The binder covers a largely helical surface on the FAS1 domain of mouse periostin, where leucine and isoleucine side chains lie among acidic and polar residues, with adjoining loops completing the site. The binder is an antibody Fv, a pair of heavy and light variable domains. All structures and outcomes here are computed rather than measured, so every effect on binding is a prediction.

Target sequence: EKSLHDKLRQDKRFSIFLSLLEAADLKDLLTQPGDWTLFAPTNDAFKGMTSEERELLIGDKNALQNIILYHLTPGVYIGKGFEPGVTNILKTTQGSKIYLKGVNETLLVNELKSKESDIMTTNGVIHVVDKLL

Starting Fv: VH: QVQLVQSGAEVKKPGSSVKVSCKASGGTLTSPYVSWVRQAPGQGLEYLGWINPDNGKTKYNEKFKGRVTITADKSTSTAYMELSSLRSEDTAVYYCARPEYSSPIPGEFVDYWGQGTMVTVSS VL: DVVMTQSPLSLPVTLGQPASISCRSSQSLLNSYGNSALYWFQQRPGQSPRRLIYKASDRDSGVPDRFSGSGSGTDFTLKISRVEAEDVGVYYCMQGLKLILTFGQGTKLEIK

Predicted starting complex, target first:
């Protein structure tokens, strides 16, 4: 019985993302009650960032919050539940659109292949991405 | 609409300094960054650097390192660019620029532009 | 330093005809967010620059749809489908990948 937060905390692939939540004053975001879909970026999503890019990422808290909130969508959207090949348009918590499509048992998020999908939690579902969205 | 209003034109002698101001008015901008760009007469655009007034960090184009100083006063929403040891090739229009929206992407720091300040360096 | 090279540097165009401006960067402009950090600006005579295109292809608010941007990596193009008299000015590409931004030389668009 693990929340979104518990699942990420127990997996070292998400240590950078969790630190960004704290830097953005969003440390409690993933414990919020409800039914959520999280597109969780692994540490590999940050691997190509220079120190300068990372400085800019955290130098504007509003910008960081918007980036983080783009990875969260109200509602539970299971990749296996999508009609194959049909693009589904959702509105993220940040407010902008995100595009989901199931192809050959793989969930595409803005045309990026998810690393892993349909990880169920007590307050939502996690889809793992290797790029920052 | 937010407007960036810059100080007036200046005529300077070689070897002196100039300080140009840039004030935001007519709204609130969420991004802290302020950038400076210049344009010599009949020439293209050249980036000088930026300041983040919230943490005091600056970044300068190495071409101007040692001669350019960018500062800001958060209480008056005013940024300043000072260029020292002026040369005739420093004759240019100097622009400030700011992001419209908060973004971590450097290219999005130059959405709003001031009207420009002509600085003429002649002996 | 990322060098930005525009061609042509002078572009006389007949009113109502298409115009095309090329911009090449010395290195890939793909950023860590998966976007091309390439921007296009218009500077009308006597005015400050105005952003037209961001992320290589996205039009800024209020920019007419006759302006379009395309390209990726190192090669980019700005197109004007039907040039109007108000389009006269200098067009600059800019890389926004590095902390110190760099611009192309500019392309002066004129009505012939």
């Amino acid at each position: 019985e693990k929340s979104l937060h518990d699942k990420l905390r127990q997996d070292k692939r998400f240590s950078i993302f969790l630190s960004l939540l704290e830097a953005a004053d969003l440390k409690d975001l993933l414990t919020q009650p409800g039914d959520w879909t999280l597109f969780a970026p692994t540490n590999d999503a940050f691997k190509g960032m220079t120190s300068e890019e990372r400085e800019l990422l955290i130098g504007d808290k509003n910008a960081l919050q918007n980036i983080i909130l783009y990875h969260l969508t109200p509602g539970v959207y299971i990749g296996k539940g999508f009609e194959p090949g049909v693009t589904n348009i959702l509105k993220t918590t940040q407010g902008s659109k995100i595009y989901l499509k199931g192809v050959n048992e793989t969930l595409l998020v803005n045309e990026l292949k998810s690393k892993e999908s349909d990880i169920m939690t007590t307050n939502g579902v996690i889809h793992v991405v290797d790029k920052l969205l | 609409q937010v407007q960036l209003v810059q100080s007036g034109a200046e005529v300077k002698k070689p070897g002196s300094s100039v300080k140009v101001s840039c004030k935001a008015s007519g709204g609130t901008l969420t991004s802290p960054y302020v950038s400076w760009v210049r344009q010599a007469p009949g020439q293209g655009l050249e980036y000088l650097g930026w300041i983040n007034p919230d943490n005091g960090k600056t970044k300068y184009n190495e071409k101007f390192k040692g001669r350019v100083t960018i500062t800001a006063d958060k209480s008056t929403s005013t940024a300043y660019m000072e260029l020292s040891s002026l040369r005739s090739e420093d004759t240019a229009v100097y622009y400030c620029a700011r992001p419209e929206y908060s973004s971590p992407i450097p290219g999005e720091f130059v959405d709003y532009w001031g009207q420009g300040t002509m600085v003429t360096v002649s002996s | 330093d990322v060098v930005m090279t525009q061609s042509p540097l002078s572009l006389p165009v007949t009113l109502g005809q298409p115009a095309s401006i090329s911009c090449r960067s010395s290195q890939s402009l793909l950023n860590s967010y998966g976007n091309s950090a390439l921007y296009w600006f218009q500077q009308r005579p006597g005015q400050s620059p105005r952003r037209l295109i961001y992320k290589a292809s996205d039009r800024d608010s209020g920019v007419p749809d006759r302006f379009s941007g395309s390209g990726s990596g190192t090669d980019f193009t700005l197109k004007i489908s039907r040039v109007e008299a108000e389009d006269v000015g200098v067009y600059y590409c800019m890389q926004g990948l590095k902390l110190i931004l760099t611009f192309g030389q500019g392309t002066k668009l004129e009505i012939k």

Numbering is sequential along each chain and follows no antibody scheme. Antibody residues are marked heavy or light, and other numbered residues belong to the target. Each step mutates the running best, initially the starting Fv, and is compared with it.

Step 1 combines heavy p.Pro104Phe in CDR-H3 with light p.Leu99Ala in CDR-L3. Both original residues rest against target Leu56, and the leucine also meets Glu52. The variant is inferior by the score and is set aside. It cannot be placed reliably on the target, so contacts offer no explanation.

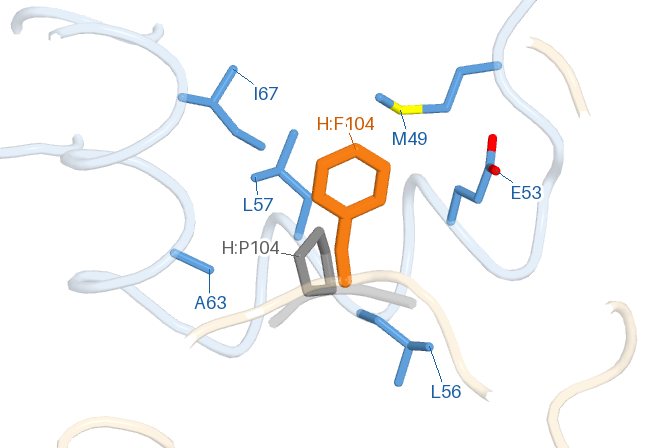
Heavy p.Pro104Phe, with the old side chain gray, the new one orange, and target residues including Leu56, Leu57 and Ile67 blue. Dashes in these pictures mark polar contacts in a single prediction; the text counts only contacts that most of the models share.

Step 2 introduces heavy p.Pro32His in CDR-H1 and heavy p.Ser103Trp in CDR-H3. The proline lies against target Asp60, while the serine grazes Asp60 and Ala63. By the score, this pair is inferior. The larger side chains may be hard to accommodate, but there is no dependable pose to confirm this.

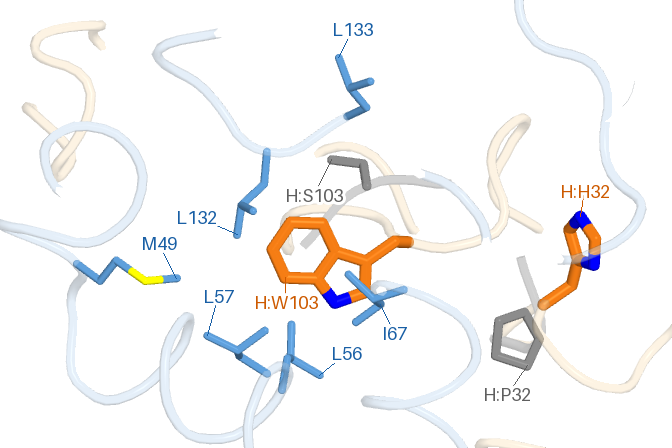
Heavy p.Ser103Trp and p.Pro32His with target Met49, Leu56 and Ile67, the old binder laid onto the new pose.

Step 3 replaces two tyrosines through heavy p.Tyr33Asp in CDR-H1 and light p.Tyr33Met in CDR-L1. They contact target Leu56 and Met49, respectively. The result is inferior by the score, and its placement is uncertain. Loss of aromatic packing is a plausible cause, though neither mutation can be blamed alone.

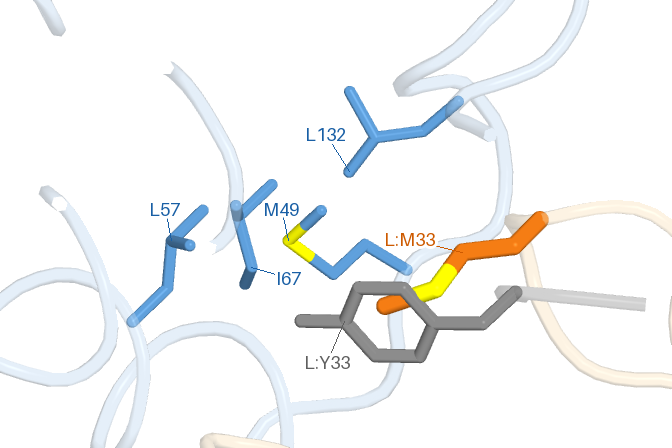
Light p.Tyr33Met with target Met49, Leu57, Ile67 and Leu132.

Step 4 makes heavy p.Asp54Tyr in CDR-H2 and light p.Ser36Ile in CDR-L1, at positions with no lasting target contact. The score rates the variant inferior, leaving the starting Fv as the running best. No trustworthy pose emerges to show why.

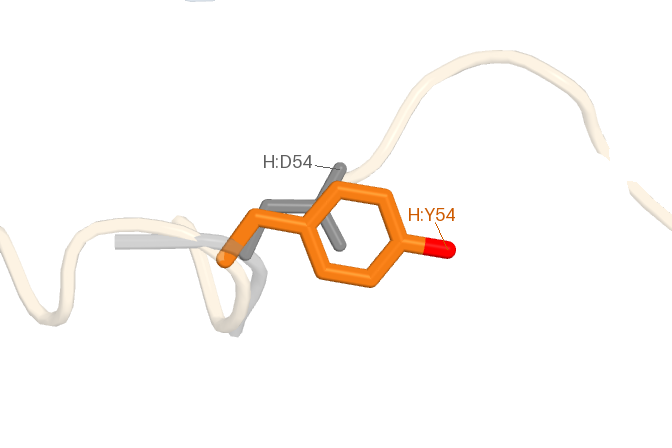
Heavy p.Asp54Tyr, with no target residue near enough to draw.

Step 5 joins heavy p.Tyr101Arg in CDR-H3 to light p.Leu99Ala. The tyrosine has no steady partner, whereas the leucine lies against target Glu52 and Leu56. This design is far superior by the score, and both mutations enter the running best. Light Ala99 touches Glu52 and hydrogen bonds to it through its backbone, and heavy Lys59 gains a salt bridge to the same glutamate. Heavy Arg101 makes no persistent contact. The smaller alanine may give Glu52 better access, and the arginine's charge may suit the acidic surface. Their contributions cannot be separated, and the same alanine was part of an inferior pair in step 1.

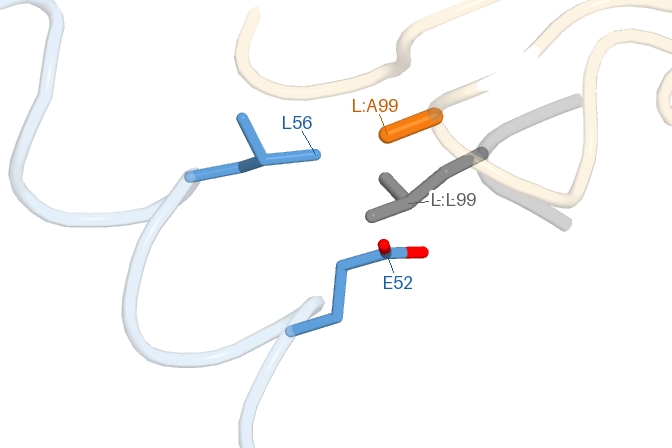
Light p.Leu99Ala with target Glu52 and Leu56.

Step 6 alters CDR-H3 with heavy p.Ser102Arg and heavy p.Pro104Trp. The serine hydrogen bonds to target Asp60 and meets Asn62 and Ala63, and the proline now rests on Ile67. The variant proves inferior by the score. The arginine reaches Asn66 but lacks the Asp60 bond, while the tryptophan spreads across Met49, Glu53, Leu56, Leu57, Ala63 and Ile67. Polar links to Glu53 and Glu55 disappear elsewhere, suggesting that the added bulk disturbs the surrounding fit.

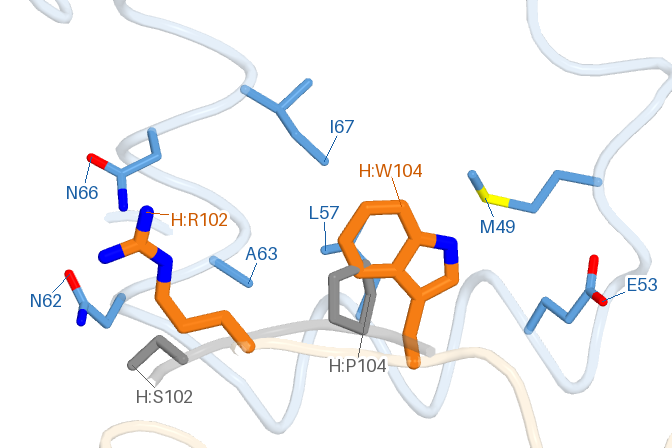
Heavy p.Pro104Trp and p.Ser102Arg with target Met49, Leu57, Asn66 and Ile67.

Step 7 changes that serine alone, by heavy p.Ser102Tyr, beside target Asp60, Asn62 and Ala63. The score is about level, so the serine stays. Tyrosine keeps the Asp60 hydrogen bond and extends to Asn66 and Ile67, but the pose shifts. Heavy Ser31 and heavy Pro32 lose their contacts with Asp60, which gains a bond from heavy Asn52 yet sits near the like charge of heavy Asp54. Gains and losses may simply cancel.

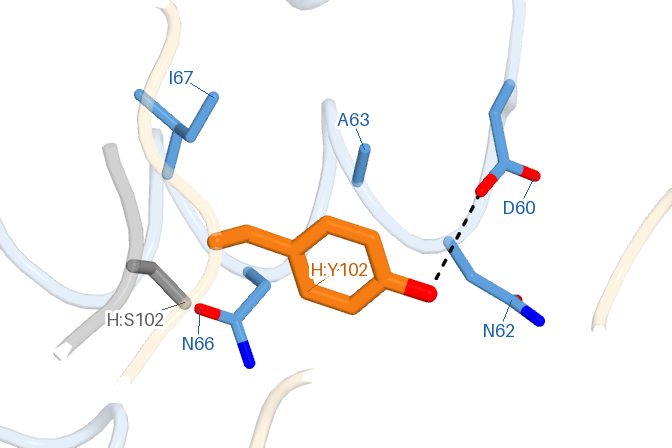
Heavy p.Ser102Tyr with target Asp60, Asn66 and Ile67, the old binder laid onto the new pose.

Step 8 pairs heavy p.Thr30Gln in CDR-H1 with light p.Ser36Ile. The threonine brushes target Asp60 and Asn62, and the serine has no regular contact. By the score, the combination is inferior. Glutamine hydrogen bonds to Asn66, while isoleucine finds no partner. The pose shifts, taking heavy Trp50 off Leu56 and bringing heavy Asp54 near Asp60, which may outweigh the new bond.

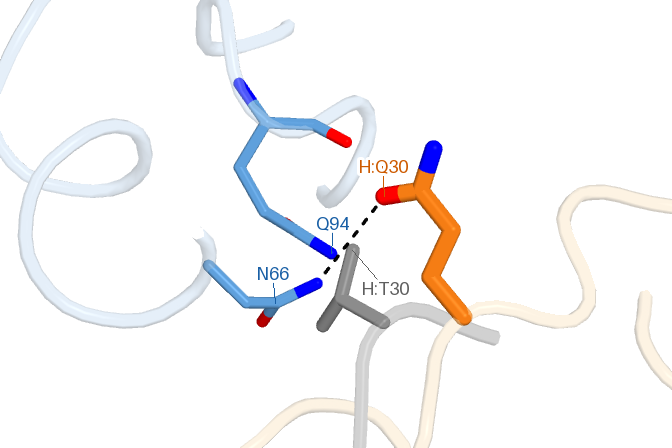
Heavy p.Thr30Gln with target Asn66 and Gln94, the old binder laid onto the new pose.

Step 9 applies heavy p.Pro104Asn to the proline resting on target Ile67. This single mutation is inferior by the score. Asparagine contacts Leu56 and Leu57 and hydrogen bonds to the backbones of Leu57 and Asp60, but heavy Ser102 loses its hold on Asp60 and Asn62. Proline is compact and restricts backbone motion, so it may both suit this nonpolar patch and position its neighbors.

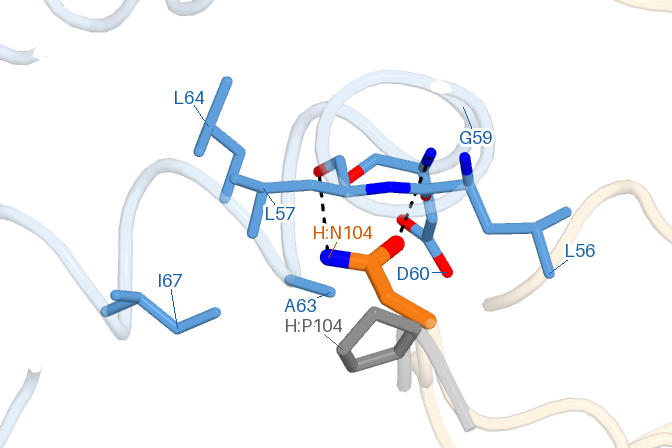
Heavy p.Pro104Asn with target Leu56, Leu57, Asp60 and Ile67.

Step 10 tests light p.Tyr33Ile, where the ring lies against target Met49 and Leu132. The score marks the variant as inferior. Isoleucine keeps no steady contact, and heavy Pro104 leaves Ile67. The shorter, branched side chain probably cannot span the distance that the ring covers.

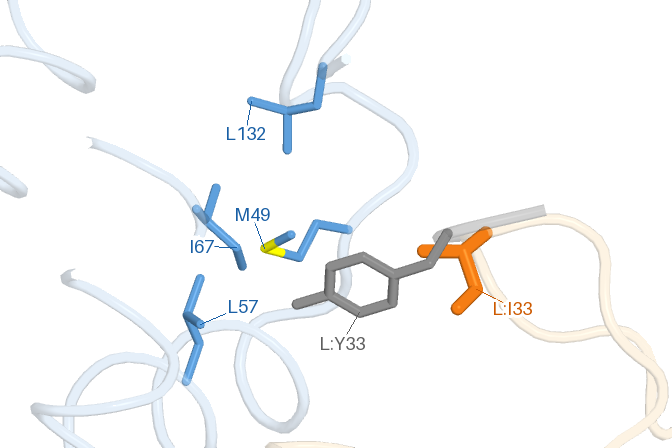
Light p.Tyr33Ile with target Met49, Leu57, Ile67 and Leu132.

Step 11 combines heavy p.Thr30Gln with heavy p.Ser31His in CDR-H1. The threonine skims target Asp60 and Asn62, and the serine hydrogen bonds to Asp60. The design is roughly equivalent by the score and is not carried forward. Neither new residue engages the target consistently, which suggests that this serine's bond is dispensable.

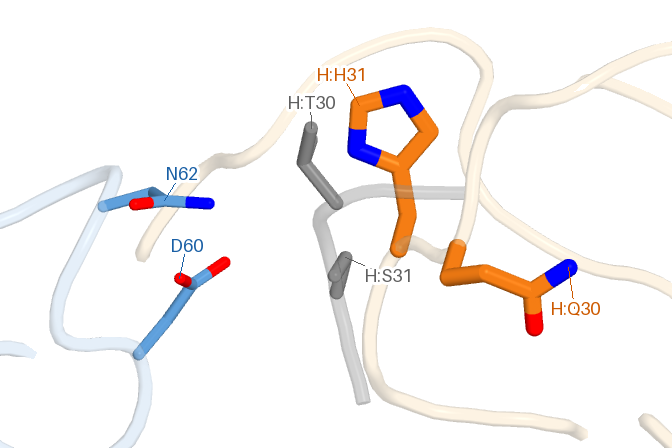
Heavy p.Thr30Gln and p.Ser31His with target Asp60 and Asn62.

Step 12 makes heavy p.Pro104Tyr and the reversion light p.Ala99Leu. The proline touches target Ile67, and the alanine backbone bonds to Glu52. Together the mutations are inferior by the score. Tyrosine covers Leu56, Leu57, Ala63 and Ile67, while leucine returns to Leu56 without the Glu52 bond. Heavy Ser31 and heavy Ser102 both lose their bonds to Asp60. As in step 6, broader packing seems not to repay the lost polar contacts.

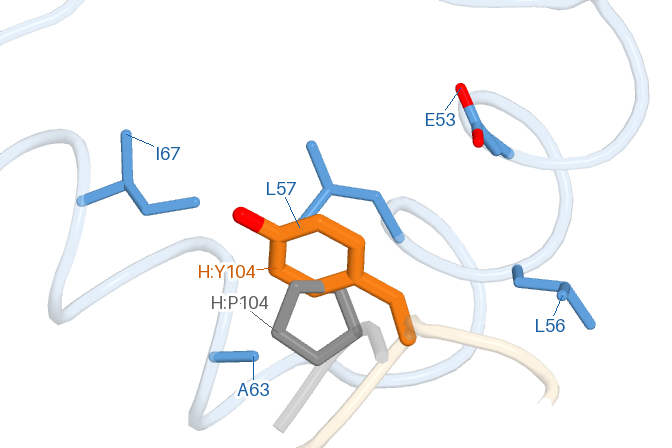
Heavy p.Pro104Tyr with target Leu56, Leu57, Ala63 and Ile67.

Step 13 brings together heavy p.Asn55Ser in CDR-H2 and light p.Tyr33Phe. The asparagine just reaches target Gly59, and the tyrosine contacts Met49 and Leu132. This variant is inferior by the score. Serine has no stable contact, phenylalanine retains only Met49, and heavy Pro104 loses Ile67. The tyrosine hydroxyl may help seat the ring, although the second mutation clouds that inference.

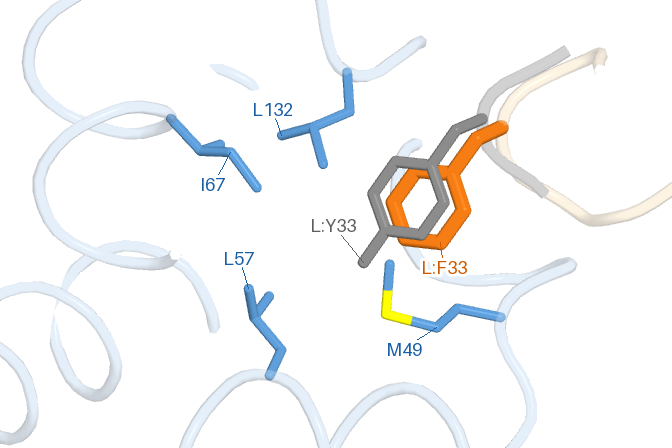
Light p.Tyr33Phe with target Met49, Leu57, Ile67 and Leu132.

Step 14 places light p.Asn31Arg in CDR-L1, where the asparagine makes only glancing contact with target Glu53. The outcome is far inferior by the score. Arginine forms a salt bridge with Glu53, but light Ser32 loses its hydrogen bond to that residue, light Tyr33 leaves Met49, and heavy Pro104 leaves Ile67. The new charge pair apparently disrupts a more valuable arrangement.

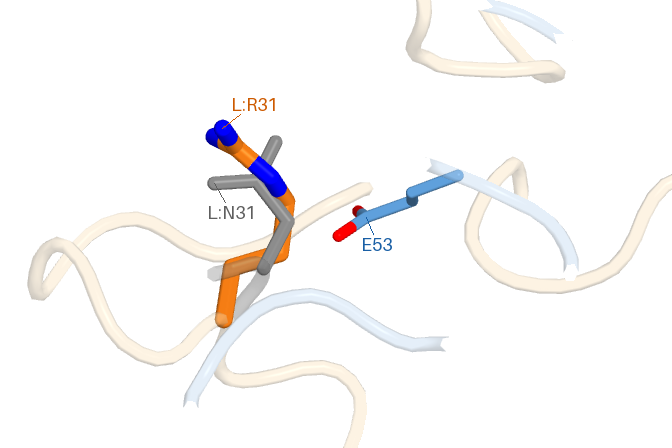
Light p.Asn31Arg with target Glu53.

Step 15 uses heavy p.Tyr33Ser to remove a ring lying on target Leu56. The score is essentially unchanged, and the running best keeps its tyrosine. Serine makes no lasting contact, and the Fv adopts a different pose, so the result says little about the ring's value in the earlier one.

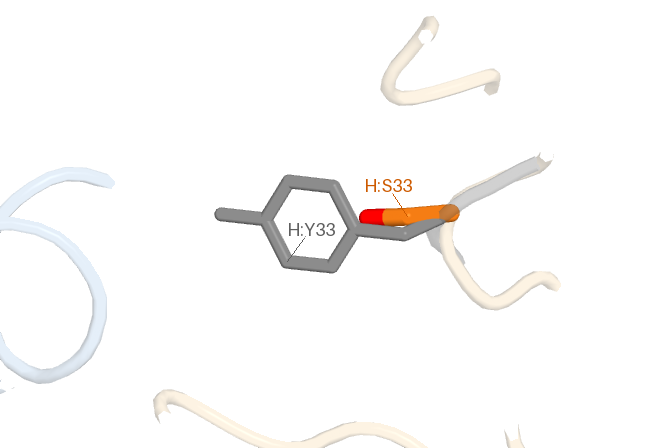
Heavy p.Tyr33Ser, with the old binder laid onto the new pose and no target residue near enough to draw.

Step 16 couples heavy p.Leu29Ser with heavy p.Ser31His in CDR-H1. The leucine has no steady target contact, and the serine hydrogen bonds to Asp60. By the score this pair is superior, and both mutations join the running best. Neither new residue holds the target, though light Ser32 gains a hydrogen bond to the Gly48 backbone. That bond also appears in inferior variants, so the contacts do not explain the gain.

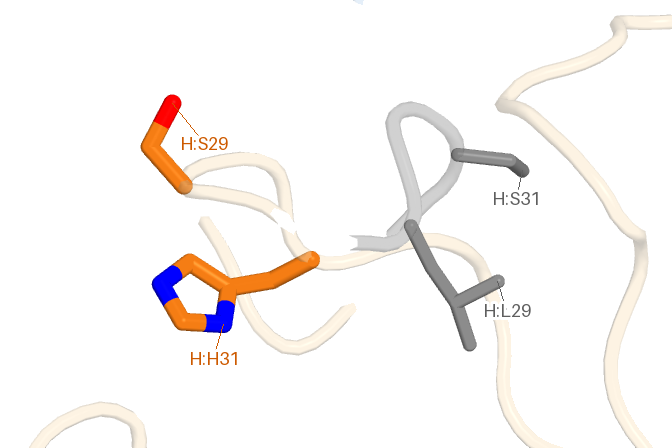
Heavy p.Ser31His and p.Leu29Ser, with the old binder laid onto the new pose and no target residue near enough to draw.

Step 17 introduces heavy p.Ser102Asn. In the running best, this serine touches target Asn62 and Ala63 and bonds through its backbone to Asn66. The mutation is superior by the score and is kept. Asparagine preserves the Ala63 contact and Asn66 bond and restores a hydrogen bond to Asp60. Heavy Arg101 settles against Asn66, while heavy Tyr33 leaves Leu56. The amide probably supplies the reach for Asp60 with little extra bulk.

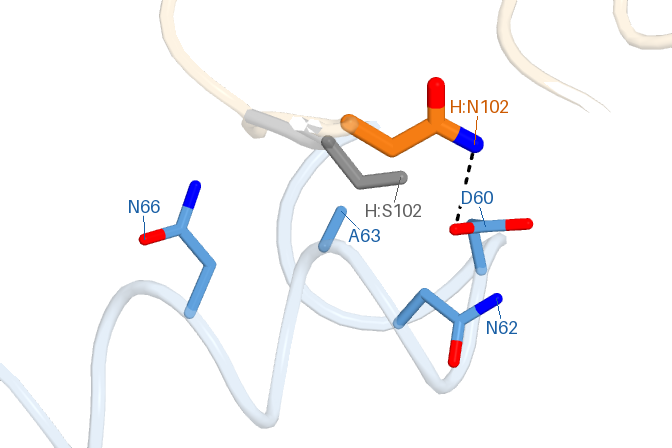
Heavy p.Ser102Asn with target Asp60, Asn62, Ala63 and Asn66.

The overall best design carries heavy p.Leu29Ser, p.Ser31His, p.Tyr101Arg and p.Ser102Asn, together with light p.Leu99Ala. It is far superior to the starting Fv by the score, and its interface is predicted with confidence.

Final Fv: VH: QVQLVQSGAEVKKPGSSVKVSCKASGGTSTHPYVSWVRQAPGQGLEYLGWINPDNGKTKYNEKFKGRVTITADKSTSTAYMELSSLRSEDTAVYYCARPERNSPIPGEFVDYWGQGTMVTVSS VL: DVVMTQSPLSLPVTLGQPASISCRSSQSLLNSYGNSALYWFQQRPGQSPRRLIYKASDRDSGVPDRFSGSGSGTDFTLKISRVEAEDVGVYYCMQGLKAILTFGQGTKLEIK

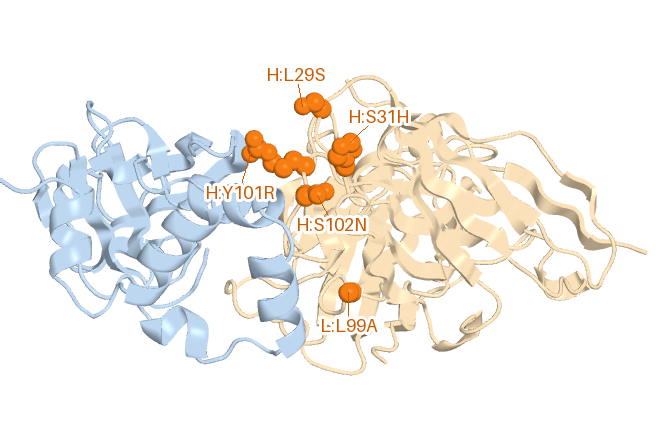
The whole final complex, with the target pale blue, the binder pale orange, and side chains that differ from the start as orange spheres.

The predictions favor a binder that covers this target's nonpolar patch while preserving hydrogen bonds to the acidic residues around it. In the final model, heavy Pro104 lies on Leu56, Leu57, Ala63 and Ile67, heavy Trp50 and heavy Pro106 flank Leu56, and light Tyr33 spans Met49, Ile67, Leu132 and Leu133. Proline at heavy 104 and tyrosine at light 33 are preferred, since every variant replacing either is inferior by the score.

Among the polar contacts, the predictions favor a compact amide at heavy 102 for Asp60 and an undisturbed light Ser32 for Glu53. Glu52 is met by heavy Lys59 and the backbone of a small residue at light 99. That alanine is favored in company with heavy Arg101, which ends up against Asn66 and bonded to the Gln94 backbone. The models argue against bulky aromatics at heavy 104, arginine at light 31 and, more generally, new contacts won at the expense of neighboring ones.